# Nanobody mutations against a Gemmiger DUF3846 protein

The target is a DUF3846 domain-containing protein from Gemmiger.

Target sequence: MNQNGEIRVLYVQPGKYPEEIKIPNTLETFQKYVCGSIESVRLDRDAYIICNDEGKLLPLPPNRLYGPTDFFAGPFLICGDGGEDLISLTDSQITKYEKKYHSPLIFLELYPKPITLKCTLELYAKCRGEEHQHDTQENEHDER

Starting nanobody, numbered sequentially rather than by an antibody scheme: EVQLVESGGGLVQAGGSLRLSCVASGITLSSRLLAWYRQPPGNERDWVATIFFGLTALADSVKGRFTVSRDNAKNTLYLQMNSLEPEDTATYYCWDQRSQIWGQGTLVTVSS

Modelled complex:
Amino acid sequence: MNQNGEIRVLYVQPGKYPEEIKIPNTLETFQKYVCGSIESVRLDRDAYIICNDEGKLLPLPPNRLYGPTDFFAGPFLICGDGGEDLISLTDSQITKYEKKYHSPLIFLELYPKPITLKCTLELYAKCRGEEHQHDTQENEHDER
Amino acid sequence: EVQLVESGGGLVQAGGSLRLSCVASGITLSSRLLAWYRQPPGNERDWVATIFFGLTALADSVKGRFTVSRDNAKNTLYLQMNSLEPEDTATYYCWDQRSQIWGQGTLVTVSS
């Protein structure tokens, strides 16, 4: 537990590998990282996922699978279960959850159930055209 | 069926204290984002407090006077209101974000 009111968590973004970060344990910080209203989903007996409760409705980009038929949309955080509190992940939890969510996914189909491919950061960027999205001033001239 | 039932409202003198309760049925309150709102007579519903796990946030107008807490074993949300002022007079509602359900409300009247 960090004495500065920070907790050690995993940050999982669409198209990126999981990232161990230290963040203030506050409502505002969780809302910032998930890009909106927060909800919790139990990952296992020792951890929760904090994600956007409207992620599919906005929509945010699909991120990782949740069981065989569902998925998380948008960035999410993995936090330890302290009972009444969210707490830091242990080293073993970070290793386990980083492995579970390591590869970004390309979503070929979302419904009725997700169909995905594991990919590298480079392949994800090519498939999503993310390099072109960073060049907003040229959107009207790019007719391809 | 999801229900939230507030209680503990009443008439209290300025400077006094009240503790409101919100008992939930049909849902388990743990791990949910829960809130208190209040509606002063003739006005819109205002946010008062939020709780999510052990994290809380309070409206500026009530900071230092109100606290929000939860007893997961009793499936109950609380609002402790101290140093009450006449402008705290309102109907107080609890709210569950996931279900979007409101309670029926409990009236608090603070006399000068």
């Amino acid at each position: 537990m960090n004495q500065n009111g920070e907790i050690r968590v995993l940050y999982v973004q669409p198209g990126k590998y999981p990232e161990e970060i230290k963040i203030p344990n506050t409502l505002e910080t969780f809302q910032k990282y998930v890009c909106g209203s927060i909800e919790s989903v139990r990952l296992d007996r020792d951890a929760y996922i904090i994600c956007n409760d409207e992620g599919k409705l906005l929509p945010l980009p699909p991120n990782r699978l949740y069981g065989p038929t569902d998925f998380f949309a948008g960035p999410f955080l993995i936090c330890g279960d302290g009972g009444e509190d969210l707490i830091s992940l242990t080293d073993s939890q970070i290793t386990k959850y980083e492995k579970k969510y390591h590869s970004p996914l390309i979503f070929l189909e979302l419904y009725p159930k997700p169909i995905t491919l594991k990919c590298t950061l480079e392949l994800y960027a090519k498939c999503r055209g993310e390099e072109h999205q960073h060049d907003t001033q040229e959107n009207e001239h790019d007719e391809r | 069926e999801v229900q939230l039932v507030e209680s503990g409202g009443g008439l209290v003198q300025a400077g006094g204290s009240l503790r409101l309760s919100c008992v939930a049925s049909g849902i388990t309150l743990s791990s949910r984002l829960l809130a208190w709102y209040r509606q002063p007579p003739g006005n819109e519903r205002d946010w008062v407090a939020t709780i999510f796990f052990g994290l809380t946030a309070l409206a500026d107008s009530v900071k230092g006077r109100f606290t929000v807490s939860r007893d997961n074993a009793k499936n109950t949300l609380y609002l402790q209101m101290n140093s009450l002022e006449p402008e705290d007079t309102a109907t107080y509602y609890c709210w569950d974000q996931r279900s979007q359900i409101w309670g029926q409300g409990t009236l608090v009247t603070v006399s000068s």

All structures here are computed models, and the binding outcomes drawn from them are predictions, not measurements.

## The three CDR loops

What does Ala57→Phe/Gln97→His in the binder do to the strength of the complex? It is predicted to weaken it greatly. In the starting design, which is the first reference, Ala57 in CDR2 grazes target Leu27, while Gln97 in CDR3 hydrogen-bonds to the backbone of target Ile38 and rests against target Asp53. The variant cannot be placed reliably on the target, so there are no new contacts to compare, and neither mutation can be blamed alone. Both are dropped.

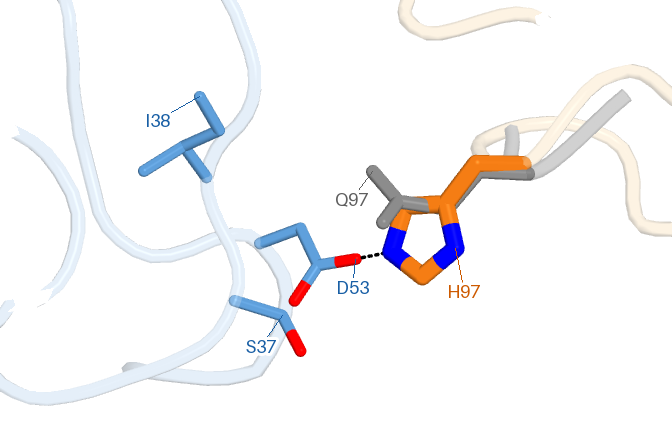
Gln97→His near target Ser37, Ile38 and Asp53, with the old side chain in gray, the new one in orange and target residues in blue. Each close-up shows one of several predicted models, with close polar atoms joined by dashes; some don't hold up in repeat predictions, and the text doesn't count them.

Is the Ser30→Tyr variant a poorer binder than the reference? No, it is predicted to be about equivalent. Ser30 in CDR1 has no lasting contact with the target. The tyrosine reaches target Tyr48, Gly83 and Glu84 and hydrogen-bonds to target Asp81 and the Gly83 backbone, while the backbone of binder Gly54 gains a hydrogen bond to target Asp85. The contacts do not explain why these additions bring no benefit, and the reference stays the same.

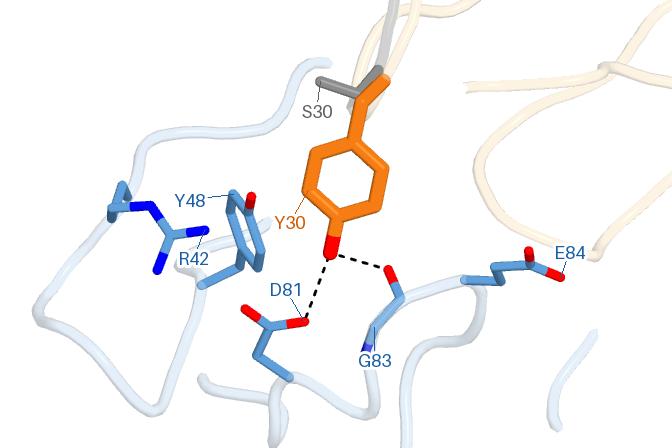
Ser30→Tyr with target Arg42, Tyr48, Asp81, Gly83 and Glu84.

## CDR2 and the surface around target Leu27

Does Leu55→Ala weaken or strengthen binding? It strengthens predicted binding. Leu55 lies across target Asn25, Thr26, Leu27 and Phe30, of which alanine keeps only Thr26 and Leu27. Binder Phe52 now reaches target Phe30, although binder Phe53 loses touch with target Glu84. Trimming the leucine may let the Phe52 ring settle more fully into this hydrophobic patch. The variant becomes the reference.

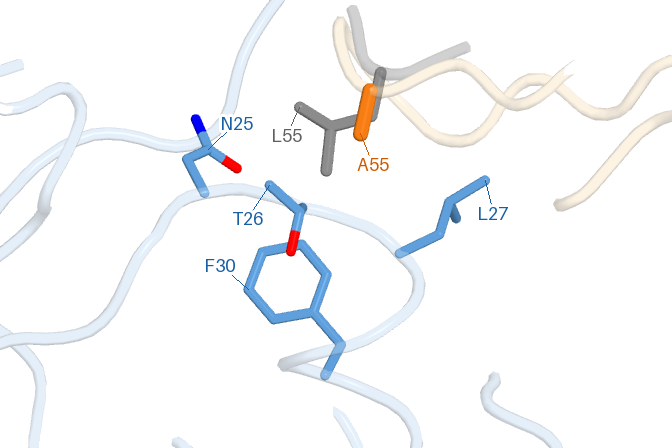
Leu55→Ala beside target Asn25, Thr26, Leu27 and Phe30.

Does Phe52→Leu make a better binder, a worse one or an equivalent one? A worse one, by prediction. The ring spans target Leu27 and Phe30 in a helix and target Ile38, Glu39, Ser40 and Ile50 in strands. Leucine holds only Leu27 and Ile38, and binder Phe53 also comes away from target Ser40. Hydrophobicity alone seems insufficient where a broad, flat ring can bridge helix and strand. Phe52 stays.

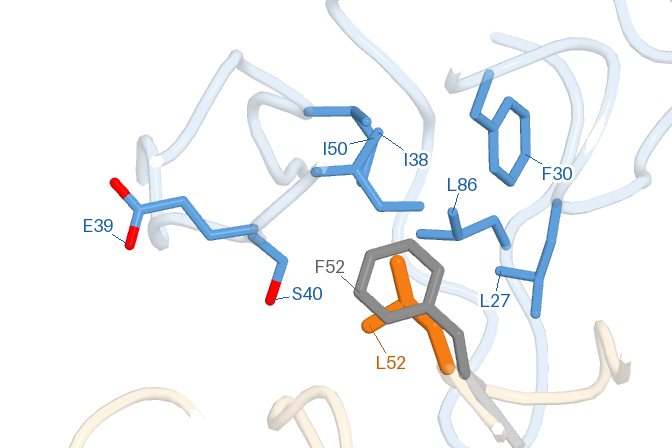
Phe52→Leu among target Leu27, Phe30, Ile38, Glu39, Ser40 and Ile50.

What does Thr50→Phe do to the strength of the complex? It weakens the modelled complex severely. Binder Thr50 sits against target Leu27, and with phenylalanine in its place no dependable binding arrangement emerges. A plausible reading is that a ring is too large for a space that suits the short threonine. The mutation is not kept.

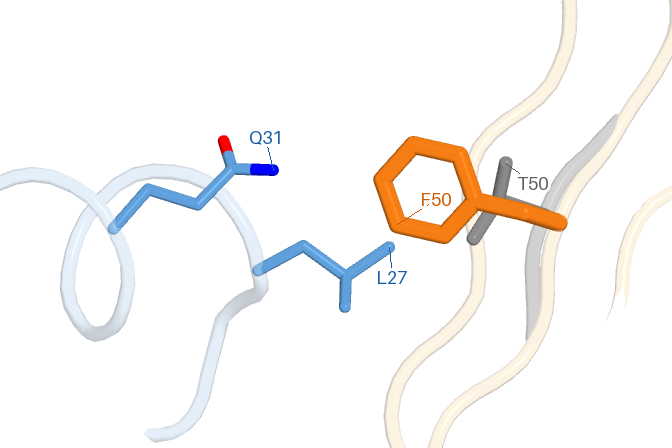
Thr50→Phe near target Leu27 and Gln31, with the variant laid onto the reference pose.

Is the Ala55→Val/Ala57→Asp variant a poorer binder than the reference? No, its computed binding is much the same. Valine keeps alanine's contact with target Leu27 and trades target Thr26 for Asn25. Asp57 only skims target Leu27, as Ala57 does, and binder Phe53 regains target Glu84. These modestly sized side chains appear to be tolerated together, though opposing effects could be cancelling. The reference keeps both alanines.

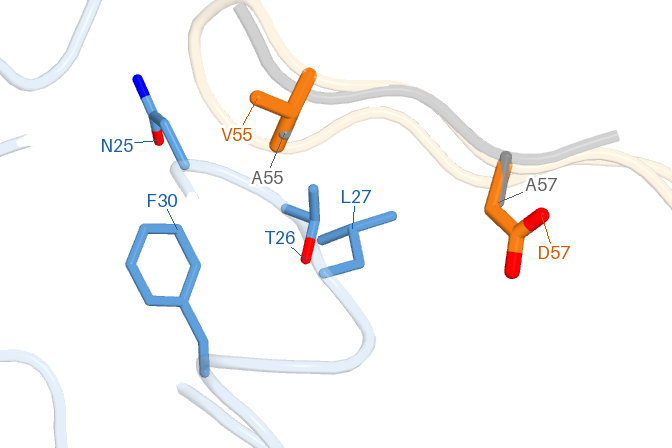
Ala55→Val/Ala57→Asp with target Asn25, Thr26, Leu27 and Phe30.

Does Ala57→Leu weaken or strengthen binding? It is expected to weaken it sharply. Where alanine grazes target Leu27, leucine makes only glancing contact with target Leu27 and Glu28, and binder Ala55 loses its hold on Leu27. A bulky hydrophobic group here may disturb neighbouring packing while burying little of itself. That would fit both the earlier loss with Phe57 and the tolerance of the smaller, polar Asp57, though each comes with another mutation. Ala57 stays.

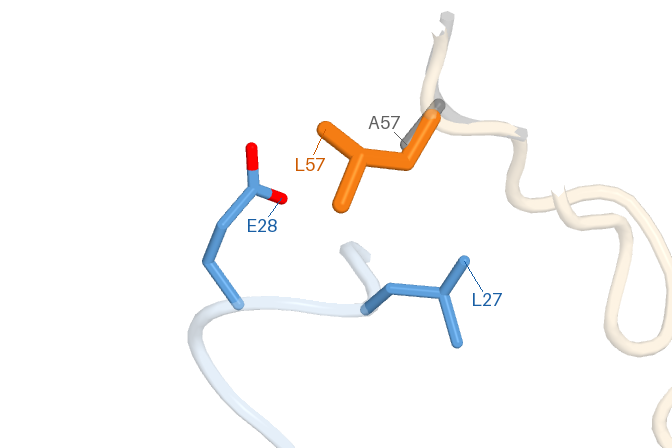
Ala57→Leu next to target Leu27 and Glu28.

Is the Thr50→Trp variant a better, worse or equivalent binder? It is predicted to be far worse. Tryptophan touches target Leu27, as threonine does, but its neighbours change partners: binder Leu33 shifts from target Ile38 to Leu27, and binder Phe52 loses target Glu39. Taken with the phenylalanine result, this suggests that a large ring at binder position 50 interferes with the fit against the target strand. Thr50 is retained.

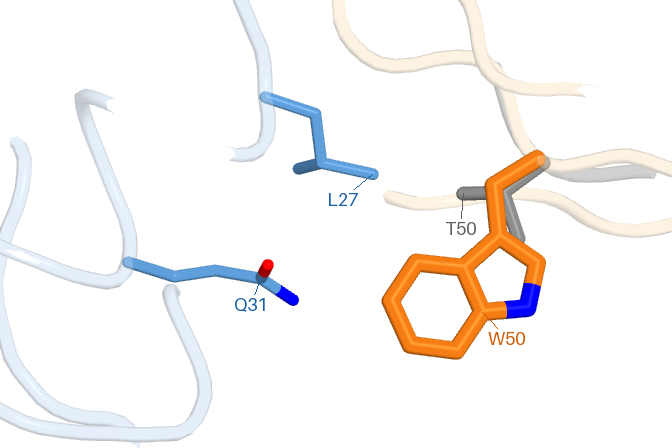
Thr50→Trp beside target Leu27 and Gln31.

## CDR1 and the length of CDR2

What does Ser30→Tyr/Leu58→Tyr do to the strength of the complex? It is predicted to strengthen it. Unlike serine, Tyr30 lies against target Tyr48, Gly83 and Glu84 and hydrogen-bonds to target Asp81 and the backbones of Gly83 and Asp85. Binder position 58 has no persistent contact as either residue, and the backbone hydrogen bond between binder Gly54 and target Glu84 is lost.

Tyr30 supplies the visible gains, yet alone it makes no clear difference to the starting design. The benefit could therefore depend on Tyr58 or on the Ala55 now present. Both tyrosines enter the reference.

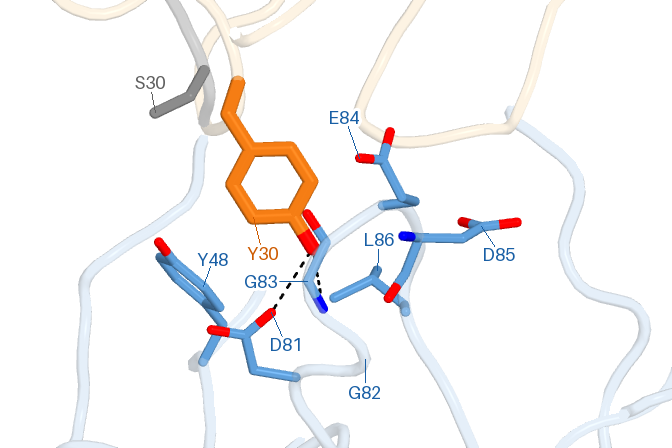
Ser30→Tyr with target Tyr48 and the target loop from Asp81 to Leu86.

Is the Phe52→Val/Thr56→Lys variant a poorer binder than the reference? Yes, a much poorer one in the prediction. Of the wide patch under Phe52, valine reaches only target Ile38, and Lys56 gives up threonine's faint contact with target Leu27. Binder Tyr30 gains packing against target Asp81, but binder Leu33 leaves target Ile38 and binder Asn72 loses its hydrogen bond to target Glu84. Given the Leu52 result, the missing ring probably contributes, although the lysine's share is unknown. Neither mutation is kept.

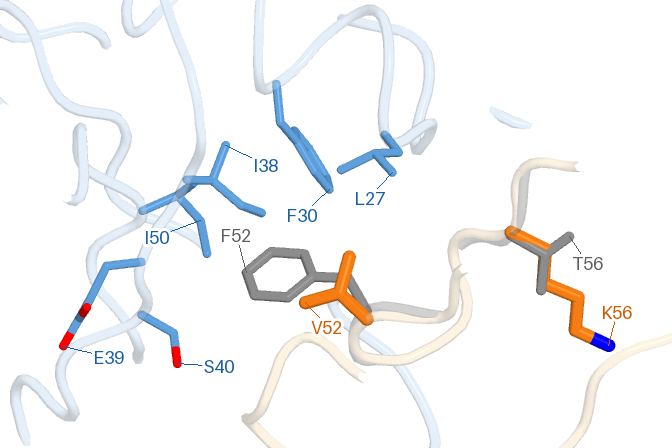
Phe52→Val/Thr56→Lys with target Leu27, Phe30, Ile38, Glu39, Ser40 and Ile50.

Does Phe53→Asp/Thr56→Tyr weaken or strengthen binding? It weakens computed binding. In the reference, Phe53 nestles against target Ser40, Tyr48 and Leu86, and Thr56 brushes target Leu27. The variant docks differently: its Asp53 meets target Leu123 and forms a salt bridge with target Lys126, while its Tyr56 grazes target Leu117. Replacing a ring with a negative charge near an acidic loop may disfavor the original site, but the two mutations are not tested separately. The reference is unchanged.

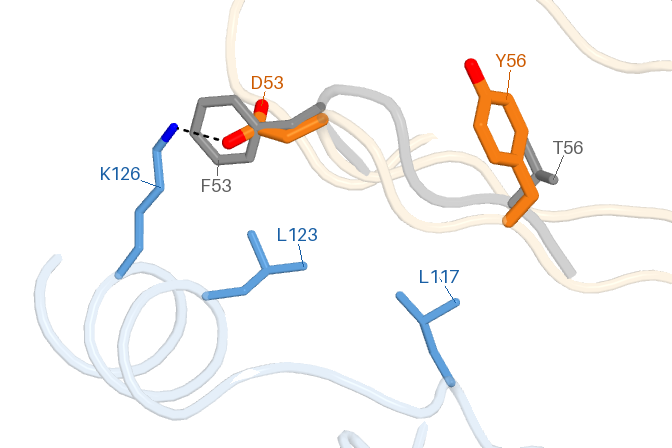
Phe53→Asp/Thr56→Tyr near target Leu117, Leu123 and Lys126, with the old binder laid onto the new pose.

Does Gly54→Asn/Ala57→Phe give a better, worse or equivalent binder? A far worse one is predicted. In the reference, the Gly54 backbone hydrogen-bonds to target Asp85 and Ala57 lightly touches target Leu27, whereas the variant finds no convincing position on the target. This agrees with the other results for bulky residues at binder position 57, although losing glycine's backbone freedom could also matter. Both mutations are discarded.

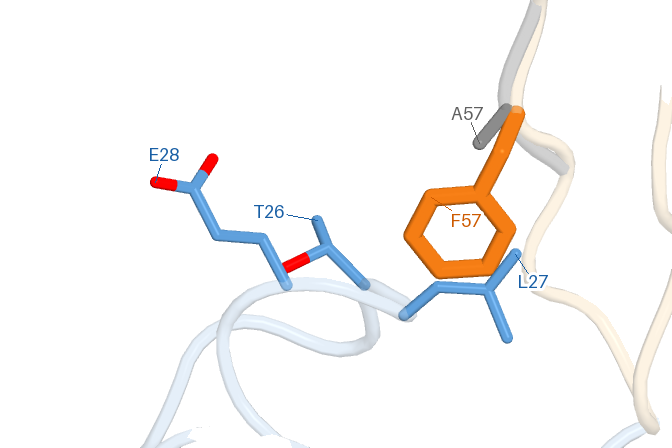
Ala57→Phe near target Thr26, Leu27 and Glu28, with the variant laid onto the reference pose.

## The target strand at Ser40 and the acidic loop

What does Gln97→Arg do to the strength of the complex? It weakens the predicted complex. Glutamine's hydrogen bond to the backbone of target Ile38 gives way to salt bridges with target Asp53 and Glu54, and binder Arg98 gains another with target Glu39. Positive charge looks well suited to this acidic surface, but charged groups must shed water to pair, and the bridges may not repay the lost backbone bond. Gln97 stays.

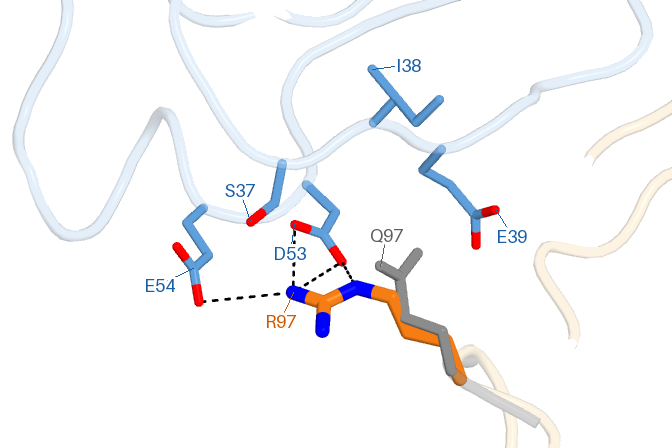
Gln97→Arg among target Ser37, Ile38, Glu39, Asp53 and Glu54.

Is the Ser31→Gly variant a poorer binder than the reference? No, it is predicted to be a better one. Glycine gives up serine's contact with target Tyr48 but keeps the backbone hydrogen bond to target Ser40. Binder Tyr30 now presses against target Asp81, and the binder's framework residues Arg70 and Asn72 gain hydrogen bonds to the backbones of target Glu84 and Gly83, respectively. A smaller, more flexible residue may help the binder settle against this loop. The variant becomes the reference.

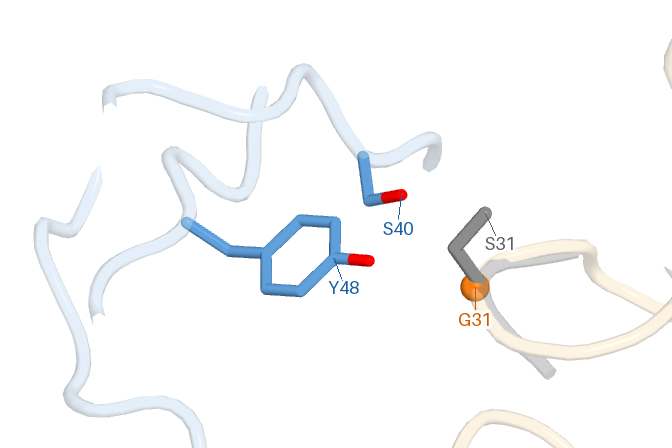
Ser31→Gly beside target Ser40 and Tyr48.

Does Tyr30→Asn/Arg98→Lys weaken or strengthen binding? It greatly weakens modelled binding. Of Tyr30's network with target Tyr48 and the acidic loop, asparagine retains only the hydrogen bond to the Gly83 backbone. Lys98 does not reproduce arginine's bond to the backbone of target Ser40. Binder Asn72 also loses its bonds to target Gly83 and Glu84, although binder Phe53 and Gly54 regain contact with Glu84. Either mutation could account for the decline, and neither is carried forward.

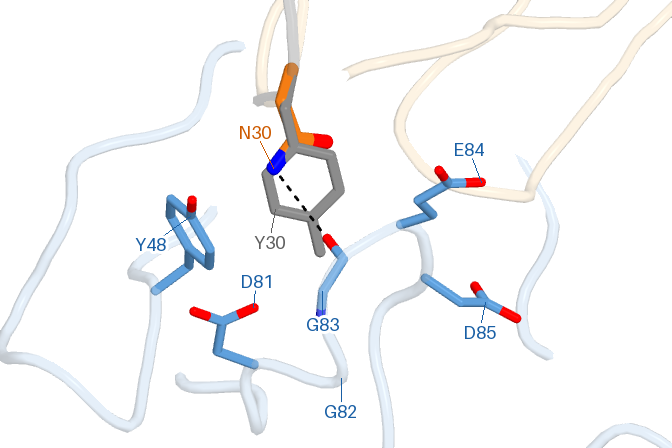
Tyr30→Asn with target Tyr48 and the target loop from Asp81 to Asp85.

Is the Phe53→Tyr/Gly54→Thr variant a better, worse or equivalent binder? It is computed to be far worse. In the reference, Phe53 contacts target Ser40, Tyr48, Asp85 and Leu86, and the Gly54 backbone bonds to target Asp85. The variant adopts another pose, with Tyr53 against target Leu123 and Lys126 and Thr54 without a steady partner. The added hydroxyl, the branched residue in place of glycine, or both may fit the original site poorly. The reference is kept.

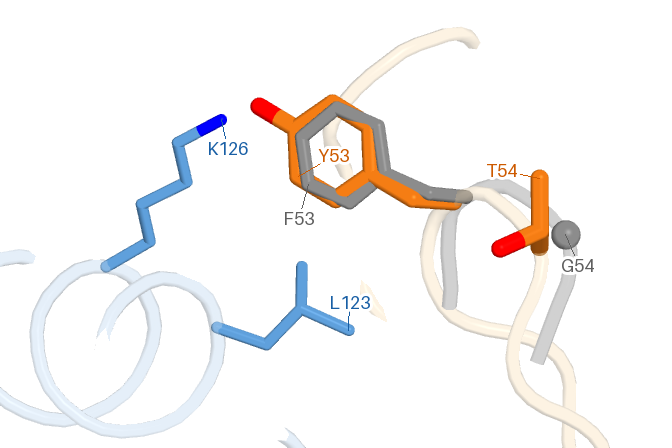
Phe53→Tyr/Gly54→Thr near target Leu123 and Lys126, with the old binder laid onto the new pose.

## The interface as a whole

The best design carries Ser30→Tyr/Ser31→Gly/Leu55→Ala/Leu58→Tyr. Its interface is modelled with confidence, and it is predicted to bind far better than the starting nanobody.

Final sequence: EVQLVESGGGLVQAGGSLRLSCVASGITLYGRLLAWYRQPPGNERDWVATIFFGATAYADSVKGRFTVSRDNAKNTLYLQMNSLEPEDTATYYCWDQRSQIWGQGTLVTVSS

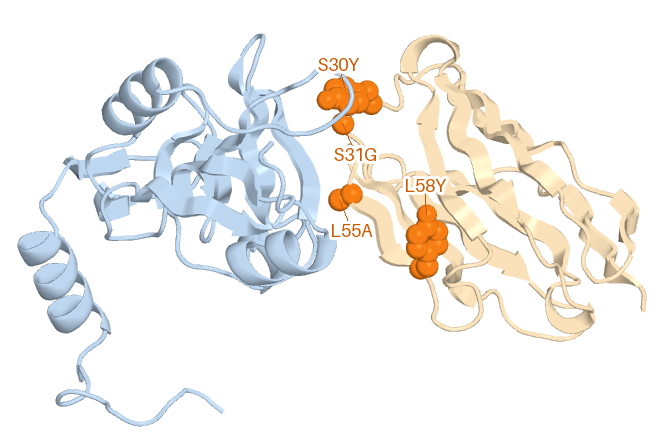
The whole final complex, with the target in pale blue, the binder in pale orange and the side chains that differ from the start as orange spheres.

What does this target want from a binder? The predictions favor an aromatic core in CDR2. Binder Phe52 bridges the target's helix and strands around Leu27, Phe30 and Ile38, while binder Phe53 covers target Ser40, Tyr48 and Leu86. Compact binder residues surround them: Thr50, Gly54, Ala55 and Ala57. The case for Phe53 and Gly54 rests on paired mutations, so it is less direct than that for Phe52.

Around this core, the predictions favor hydrogen bonds to the target's backbone. Binder Tyr30, Arg70 and Asn72 hold the acidic loop, apparently helped by glycine at position 31, while binder Gln97 and Arg98 hold the strand at target Ile38 and Ser40. On the binder, the predictions argue against large rings at position 50, bulky hydrophobic groups at 57, smaller aliphatic residues at 52, and trading the backbone hydrogen bond of Gln97 for salt bridges.